Mutating a minibinder against ribosomal protein uL18

The binder covers a sheet of strands and its bordering loops, where exposed hydrophobic side chains lie among polar and charged ones. This surface belongs to large ribosomal subunit protein uL18 from Silvanigrellales, and the binder is a helical miniprotein of 85 residues.

Target sequence: MYRLINRKRIRQLRKMRFWRRRSSDLTKPRLCIFKSNRHIQAQVIDDVKGIVVACASSIEADMKSTGLRGKTMALKVGSLVAERAKNAGVSSVVFDRNGFTYHGRVQVLADSAREAGLQF

Starting binder: ESPVAEHARRFDAQFDSLLALGMTIASIVERNPEFFDEQTREFIALMRSSGLSRRELLEIAREVRRHFPDFGREFLRELRAALDQ

The two are predicted to dock like this:
């Protein structure tokens, strides 16, 4: 019986090649949304450098202390991330909802970020 | 500064904050896979120092996999290997 380890390693190498073949326009920062049952977060990501340029999150202590929830929290997160992005020199982004449905809190956050001057 | 280092400066290593970080890394790596090794190693080190249980750490990785199946499958493999050491 042949060694199974070679087949496992070959599959792993094929997966890494698949990831390396992915291409996208990485030059424009992305406004990315994450939400869970309790939290909502927005980030502006520079994919070339692999860094977060600006972030606003309901997890932040100052945001928790407001007592805000739901769409009202989403509105504040959206305006805050836009302000922080502009302070970091980023005014134009690509919106990436990370597969979350574009309605409710995600939509409120996006609208708030646009009203605060972030172009997308 | 790497996403892991920036996150560790801003947040305690709690379940919700680590989940958010995992989603960030998945999003970056999905667009640029060359960051997988670097950012995954840093993230796992932060997770192992967090004080969360094995079950909680694996739960974070499984939730990331639900949103990012390809990244999450490879990340869960790496996390399990690290936790078994």
């Amino acid at each position: 019986m042949y060694r199974l380890i070679n087949r496992k390693r070959i599959r792993q190498l094929r997966k890494m090649r698949f990831w390396r073949r992915r291409s996208s326009d990485l030059t424009k920062p992305r406004l990315c949304i994450f939400k869970s049952n309790r939290h909502i977060q927005a980030q502006v990501i520079d994919d070339v450098k692999g860094i977060v340029v600006a972030c606003a999150s309901s997890i932040e202590a100052d945001m928790k202390s407001t007592g805000l929830r739901g769409k009202t929290m989403a509105l504040k997160v959206g305006s805050l991330v836009a302000e922080r992005a502009k302070n970091a020199g980023v005014s134009s982004v690509v919106f990436d909802r990370n597969g979350f449905t574009y309605h409710g809190r995600v939509q409120v956050l996006a609208d708030s970020a646009r009203e605060a001057g972030l172009q997308f | 500064e790497s996403p892991v280092a920036e996150h560790a400066r801003r947040f305690d290593a709690q379940f919700d904050s680590l989940l958010a970080l995992g989603m960030t890394i998945a999003s970056i790596v999905e667009r640029n896979p060359e960051f997988f090794d670097e950012q995954t190693r840093e993230f796992i080190a932060l997770m192992r120092s967090s004080g969360l249980s094995r079950r909680e750490l694996l739960e974070i990785a499984r939730e990331v996999r639900r949103h990012f199946p390809d990244f999450g499958r490879e990340f869960l493999r790496e996390l399990r290997a690290a936790l078994d050491q």

All structures and outcomes here are computed predictions, untested by experiment. Each round makes one mutation in the reference, meaning the best binder so far.

1. Is mutating His67 to Arg, where binder helix 4 rests against target Phe100, likely to harm binding? Yes, it is predicted to be very harmful. Arginine still reaches Phe100, but the binder shifts and loses contacts with target Gly50, Phe34 and Trp19. The long, charged chain may fit less well than a compact ring.

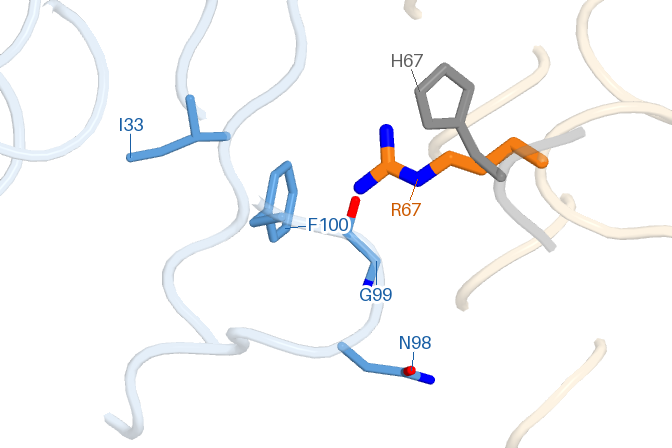
His67 to Arg near target Asn98 and Phe100, with the old side chain gray, the new one orange and target residues blue. Each close-up shows one of several predicted models, with close polar atoms joined by dashes; the text goes by what most predictions agree on, which may be fewer bonds.

2. Glu30 in binder helix 2 only grazes target Arg22. Does changing it to Pro tend to improve or spoil binding? It spoils predicted binding badly. Proline meets target Phe18, but the binder moves, giving up contacts with target Asp47, Trp19 and Val48. Lacking a backbone amide hydrogen, proline probably distorts the helix.

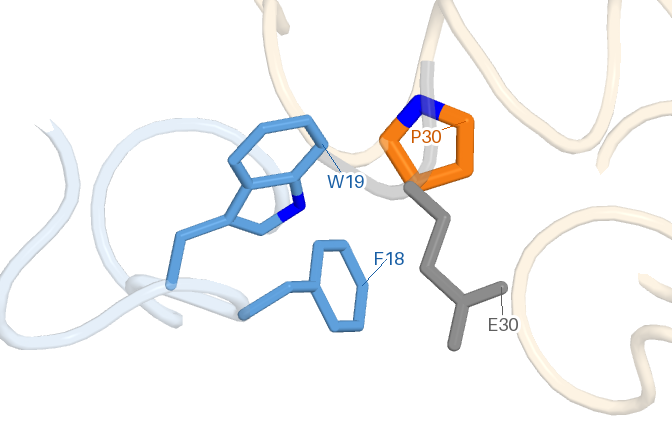
Glu30 to Pro near target Phe18 and Trp19, with the old binder overlaid on the new pose.

3. True or false: mutating Phe35 to Asn, where binder helix 3 lies against target Val48, Lys49 and Gly50, would favor binding? False; it is expected to disfavor binding strongly. Asparagine finds no lasting contact, and binder Pro3 and Gln39 also let go of Gly50. A new salt bridge from binder Arg31 to target Asp47 apparently cannot replace the ring's packing.

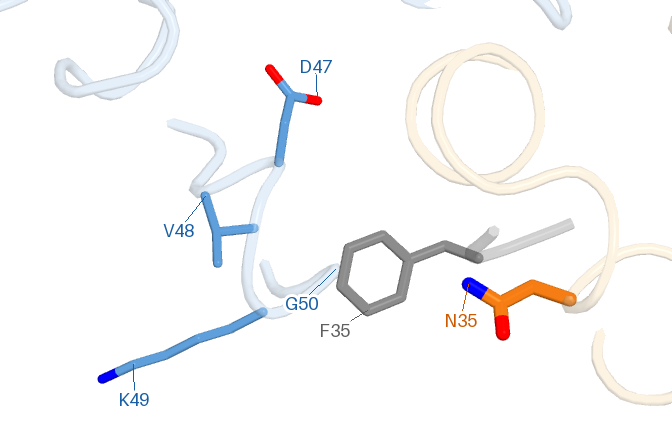
Phe35 to Asn beside target Asp47, Val48, Lys49 and Gly50.

4. Is mutating Glu1 to His, where the binder's tip brushes target Ile51, likely to hurt binding? Yes, the prediction is worse. Histidine touches Ile51 just as lightly, while binder Phe35 loses its contact with target Val48. The local contacts offer no clear explanation.

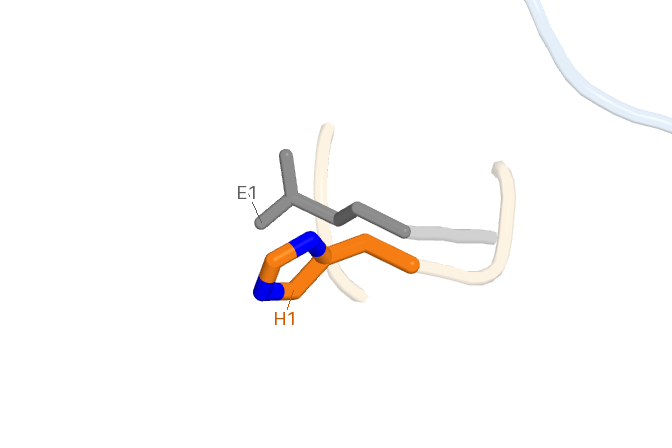
Glu1 to His, with no target residue close enough to be drawn.

5. Would changing His67 to Asn, at the binder's contact with target Phe100, improve or spoil binding? Modelled binding suffers greatly. Asparagine keeps no stable hold on the target. Since arginine retains the contact and also fares badly, the shape of the histidine ring may matter more than reach alone.

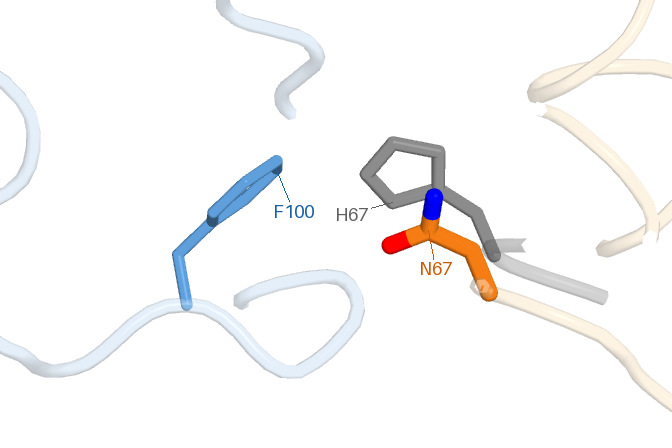
His67 to Asn beside target Phe100.

6. Phe11, in a binder loop, nestles against target Ile59 and Glu60. True or false: Phe11 to Tyr would favor binding? False; it is predicted to weaken it. Tyrosine keeps the Glu60 contact but loses Ile59, suggesting that the added hydroxyl displaces the ring from its hydrophobic partner.

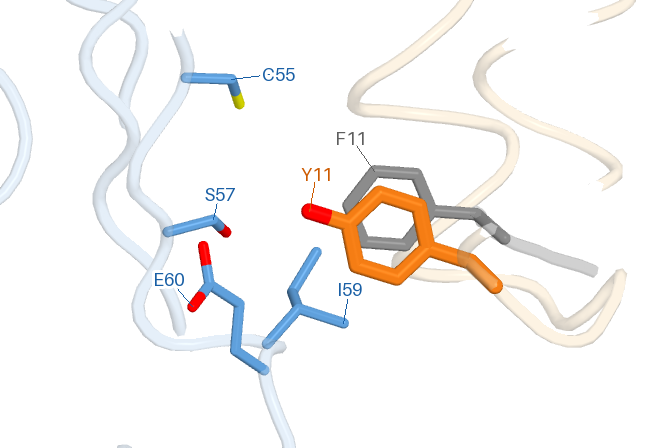
Phe11 to Tyr near target Cys55, Ser57, Ile59 and Glu60.

7. Is mutating Met23 to Glu, where binder helix 2 presses on target Phe34, likely to be harmful? Yes, the computed result is far worse. The binder can no longer be placed reliably, so its new contacts are unknown. Burying a carboxylate against an aromatic ring is probably costly.

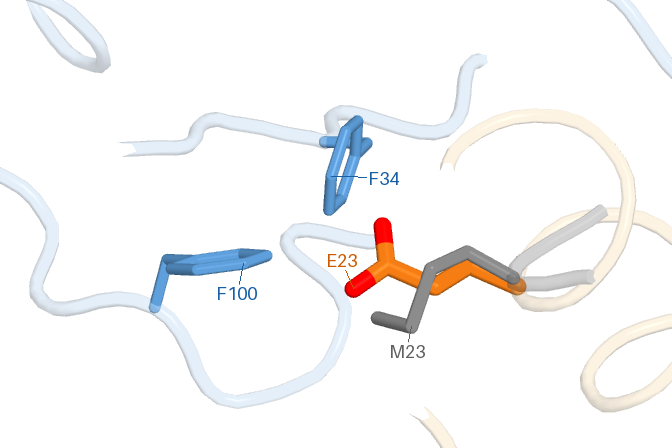
Met23 to Glu near target Phe34 and Phe100, with the variant overlaid on the earlier design's pose.

8. Asp70 in binder helix 5 sits against target Trp19. Does changing it to Asn help or hinder binding? It is predicted to hinder it severely. Asparagine meets target Arg17 instead, the binder shifts, and its Pro33 also leaves Trp19. The negative charge may help position the binder along this arginine-rich stretch of the target.

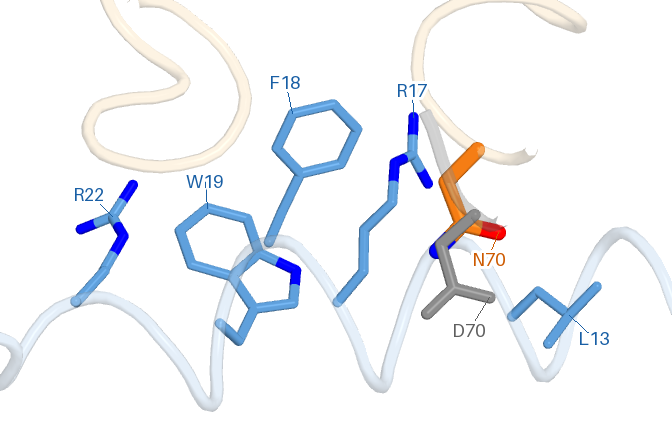
Asp70 to Asn near target Arg17, Phe18, Trp19 and Arg22.

9. Arg10 in binder helix 1 contacts target Cys55 and forms a salt bridge with target Glu60, despite the nearby positive charge of target Arg84. True or false: Arg10 to Tyr would favor binding? False; expected binding is much poorer. Tyrosine has no steady partner, and the repositioned binder loses contacts with target Gly50 and Phe100. The salt bridge probably outweighs any repulsion.

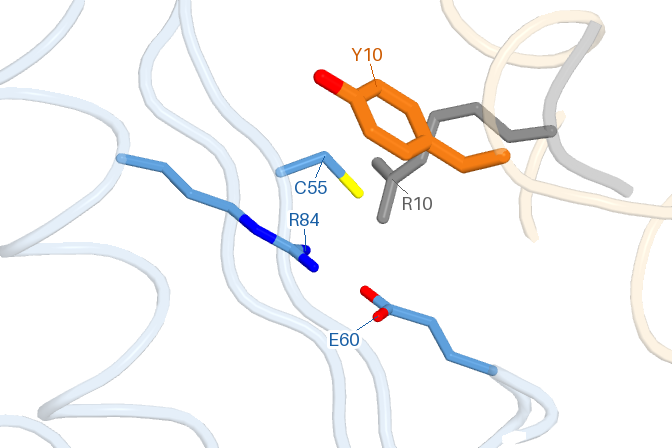
Arg10 to Tyr near target Cys55, Glu60 and Arg84.

10. Is mutating Phe68 to Asn, where a binder loop leans on target Asn98, likely to harm binding? No, it is predicted to be beneficial, and this design becomes the reference. Asn68 makes no persistent target contact, so the contacts do not explain the gain. A small polar residue may simply suit this loop better.

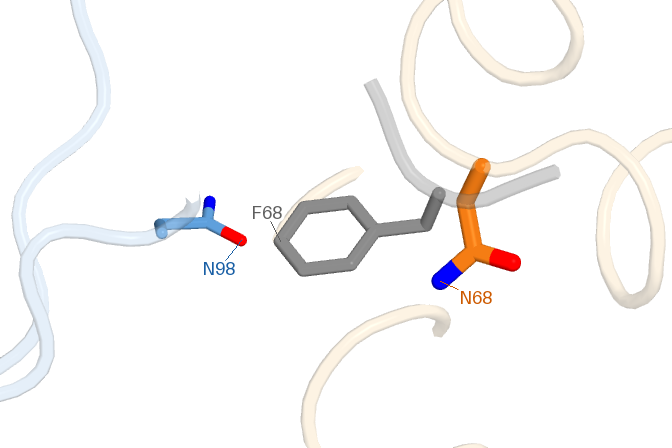
Phe68 to Asn beside target Asn98.

11. Thr24 in binder helix 2 both touches and hydrogen-bonds to target Gln43. Does Thr24 to Asn tend to improve or spoil binding? It spoils modelled binding considerably. Asparagine nevertheless keeps those contacts and adds a hydrogen bond to target Gln41, while binder Asn32 gains one to the backbone of target Asp47. The cause is unclear, though threonine's branched shape may fit better.

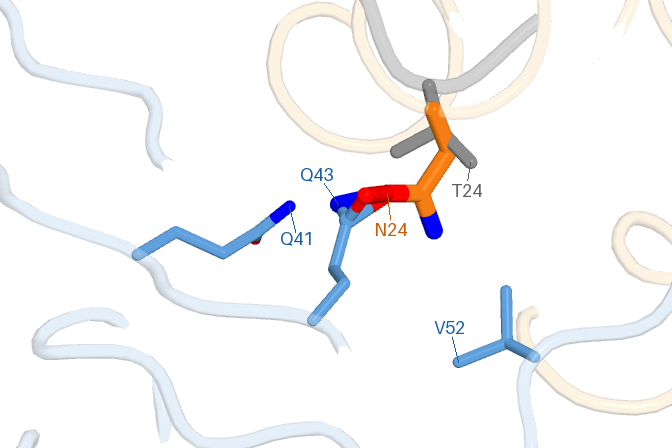
Thr24 to Asn near target Gln41, Gln43 and Val52.

12. In the reference, Ala20 of helix 2 scarcely reaches target Phe34, Gln41 and Ile59. True or false: Ala20 to Phe would favor binding? True, according to the prediction, and Phe20 joins Asn68 in the reference. The pose adjusts, and the ring settles against all three residues plus target His39. It probably fills space that alanine leaves empty.

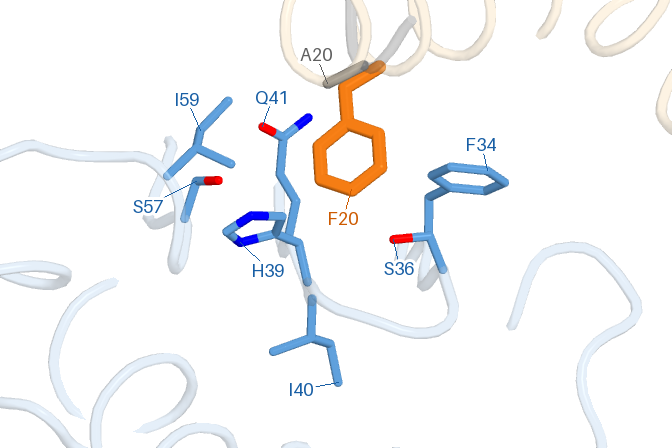
Ala20 to Phe among target Phe34, His39, Gln41 and Ile59.

13. Is mutating Arg10 to Gly, at the binder's contact with target Cys55 and salt bridge to Glu60, likely to be harmful? Yes, a large loss is predicted. Glycine holds neither partner, binder Pro3 leaves target Gly50 and Ile51, and binder Phe11 leaves target Ile59. Besides removing the bridge, flexible glycine may loosen helix 1.

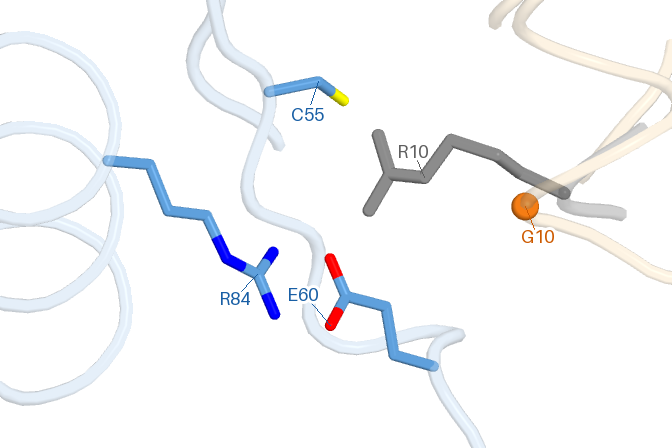
Arg10 to Gly near target Cys55, Glu60 and Arg84.

14. Ile28 in binder helix 2 fits against target Ile45 and Gly50. Would changing it to Ser strengthen or weaken binding? It is expected to weaken it sharply. Serine only skims target Arg30 and Asp47, and binder Ser27 and Phe35 lose contacts too. Gains at binder Phe11, Asp16 and Phe20 seem unable to offset the missing hydrophobic bulk.

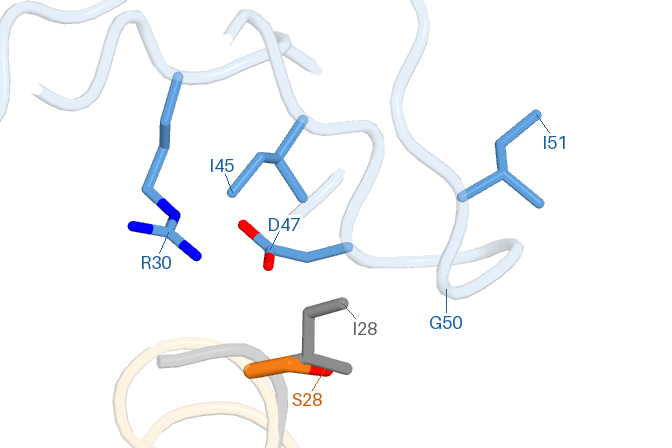
Ile28 to Ser near target Arg30, Ile45, Asp47 and Gly50.

15. True or false: mutating Arg10 to Asp, which reverses the binder's charge beside target Cys55, Glu60 and Arg84, would favor binding? False; computed binding is far worse. Aspartate forms a salt bridge with target Lys64, but the binder shifts and its Pro3 and Phe11 lose packing. Together, the tyrosine, glycine and aspartate results suggest that arginine's pairing with Glu60 anchors helix 1.

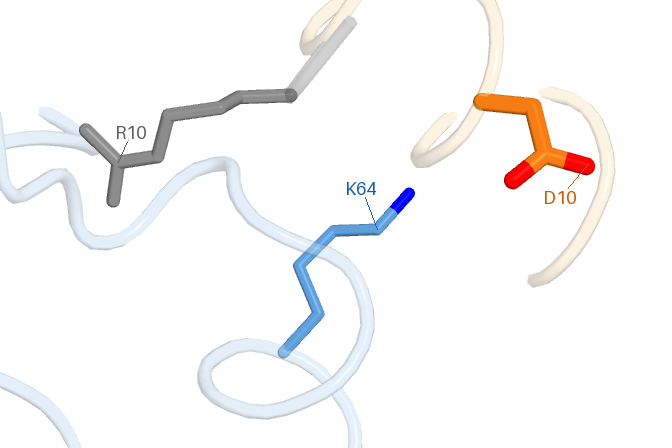
Arg10 to Asp near target Lys64, with the old binder overlaid on the new pose.

16. Arg73 in helix 5 of the reference has no consistent target contact. Is Arg73 to Val likely to harm binding? No, it is predicted to be about neutral, and it is not carried forward. Valine likewise finds no partner. New contacts elsewhere, including a salt bridge from binder Asp37 to target Arg9, bring no evident benefit.

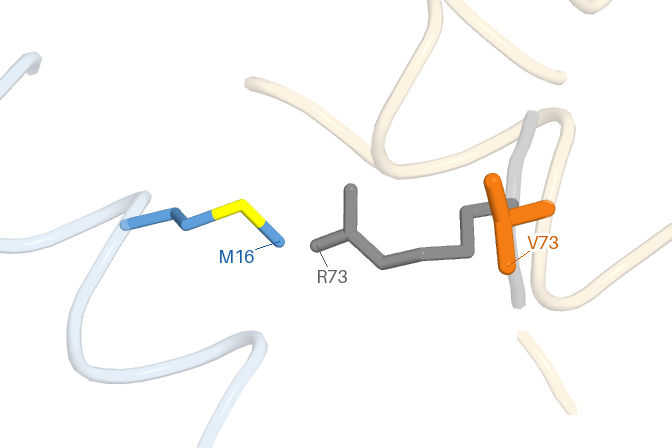
Arg73 to Val near target Met16.

17. Phe36 in binder helix 3 has no regular partner on the target. Does Phe36 to Tyr tend to improve or spoil binding? It seems to do neither in the prediction, so the reference stands. Tyrosine also stays unengaged, which probably explains why its hydroxyl matters little.

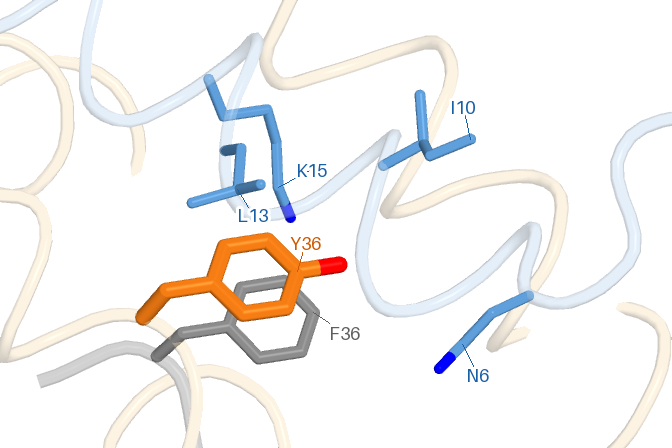
Phe36 to Tyr near target Asn6, Ile10, Leu13 and Lys15.

The best design overall combines Phe68 to Asn with Ala20 to Phe. Its interface is modelled with confidence, and it is predicted to bind far better than the starting binder.

Final binder: ESPVAEHARRFDAQFDSLLFLGMTIASIVERNPEFFDEQTREFIALMRSSGLSRRELLEIAREVRRHNPDFGREFLRELRAALDQ

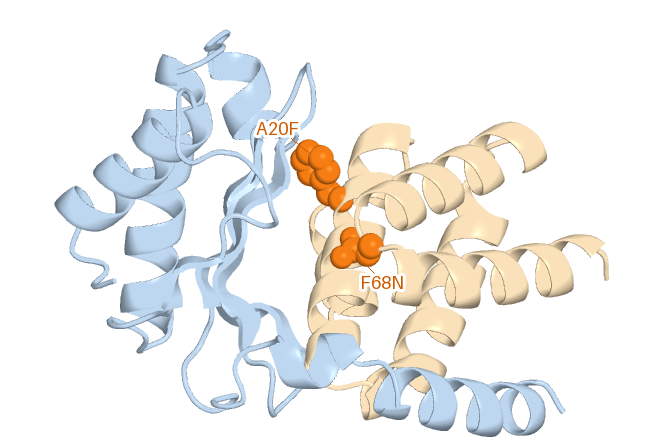
The final complex, with the target pale blue, the binder pale orange and the changed side chains, Phe20 and Asn68, as orange spheres.

The predictions favor a binder whose helix 2 lays hydrophobic side chains across the target's sheet: an aromatic ring at position 20 against target Phe34, His39, Gln41 and Ile59, Met23 against target Phe34, and Ile28 against target Ile45. Between them, binder Thr24 suits target Gln43. On the flanks, they favor phenylalanine at binder position 11, by target Ile59, and at 35, by target Val48 through Gly50, along with binder Arg10 paired with target Glu60.

They also favor keeping binder His67 and Asp70, which in the final model lie against target Phe34 and Phe18 respectively, and placing the smaller, polar asparagine at 68. Binder positions 36 and 73 tolerate the changes tried. The predictions argue against proline within helix 2, polar or charged replacements at the main hydrophobic contacts, and assuming that an extra hydrogen bond or salt bridge makes a better design.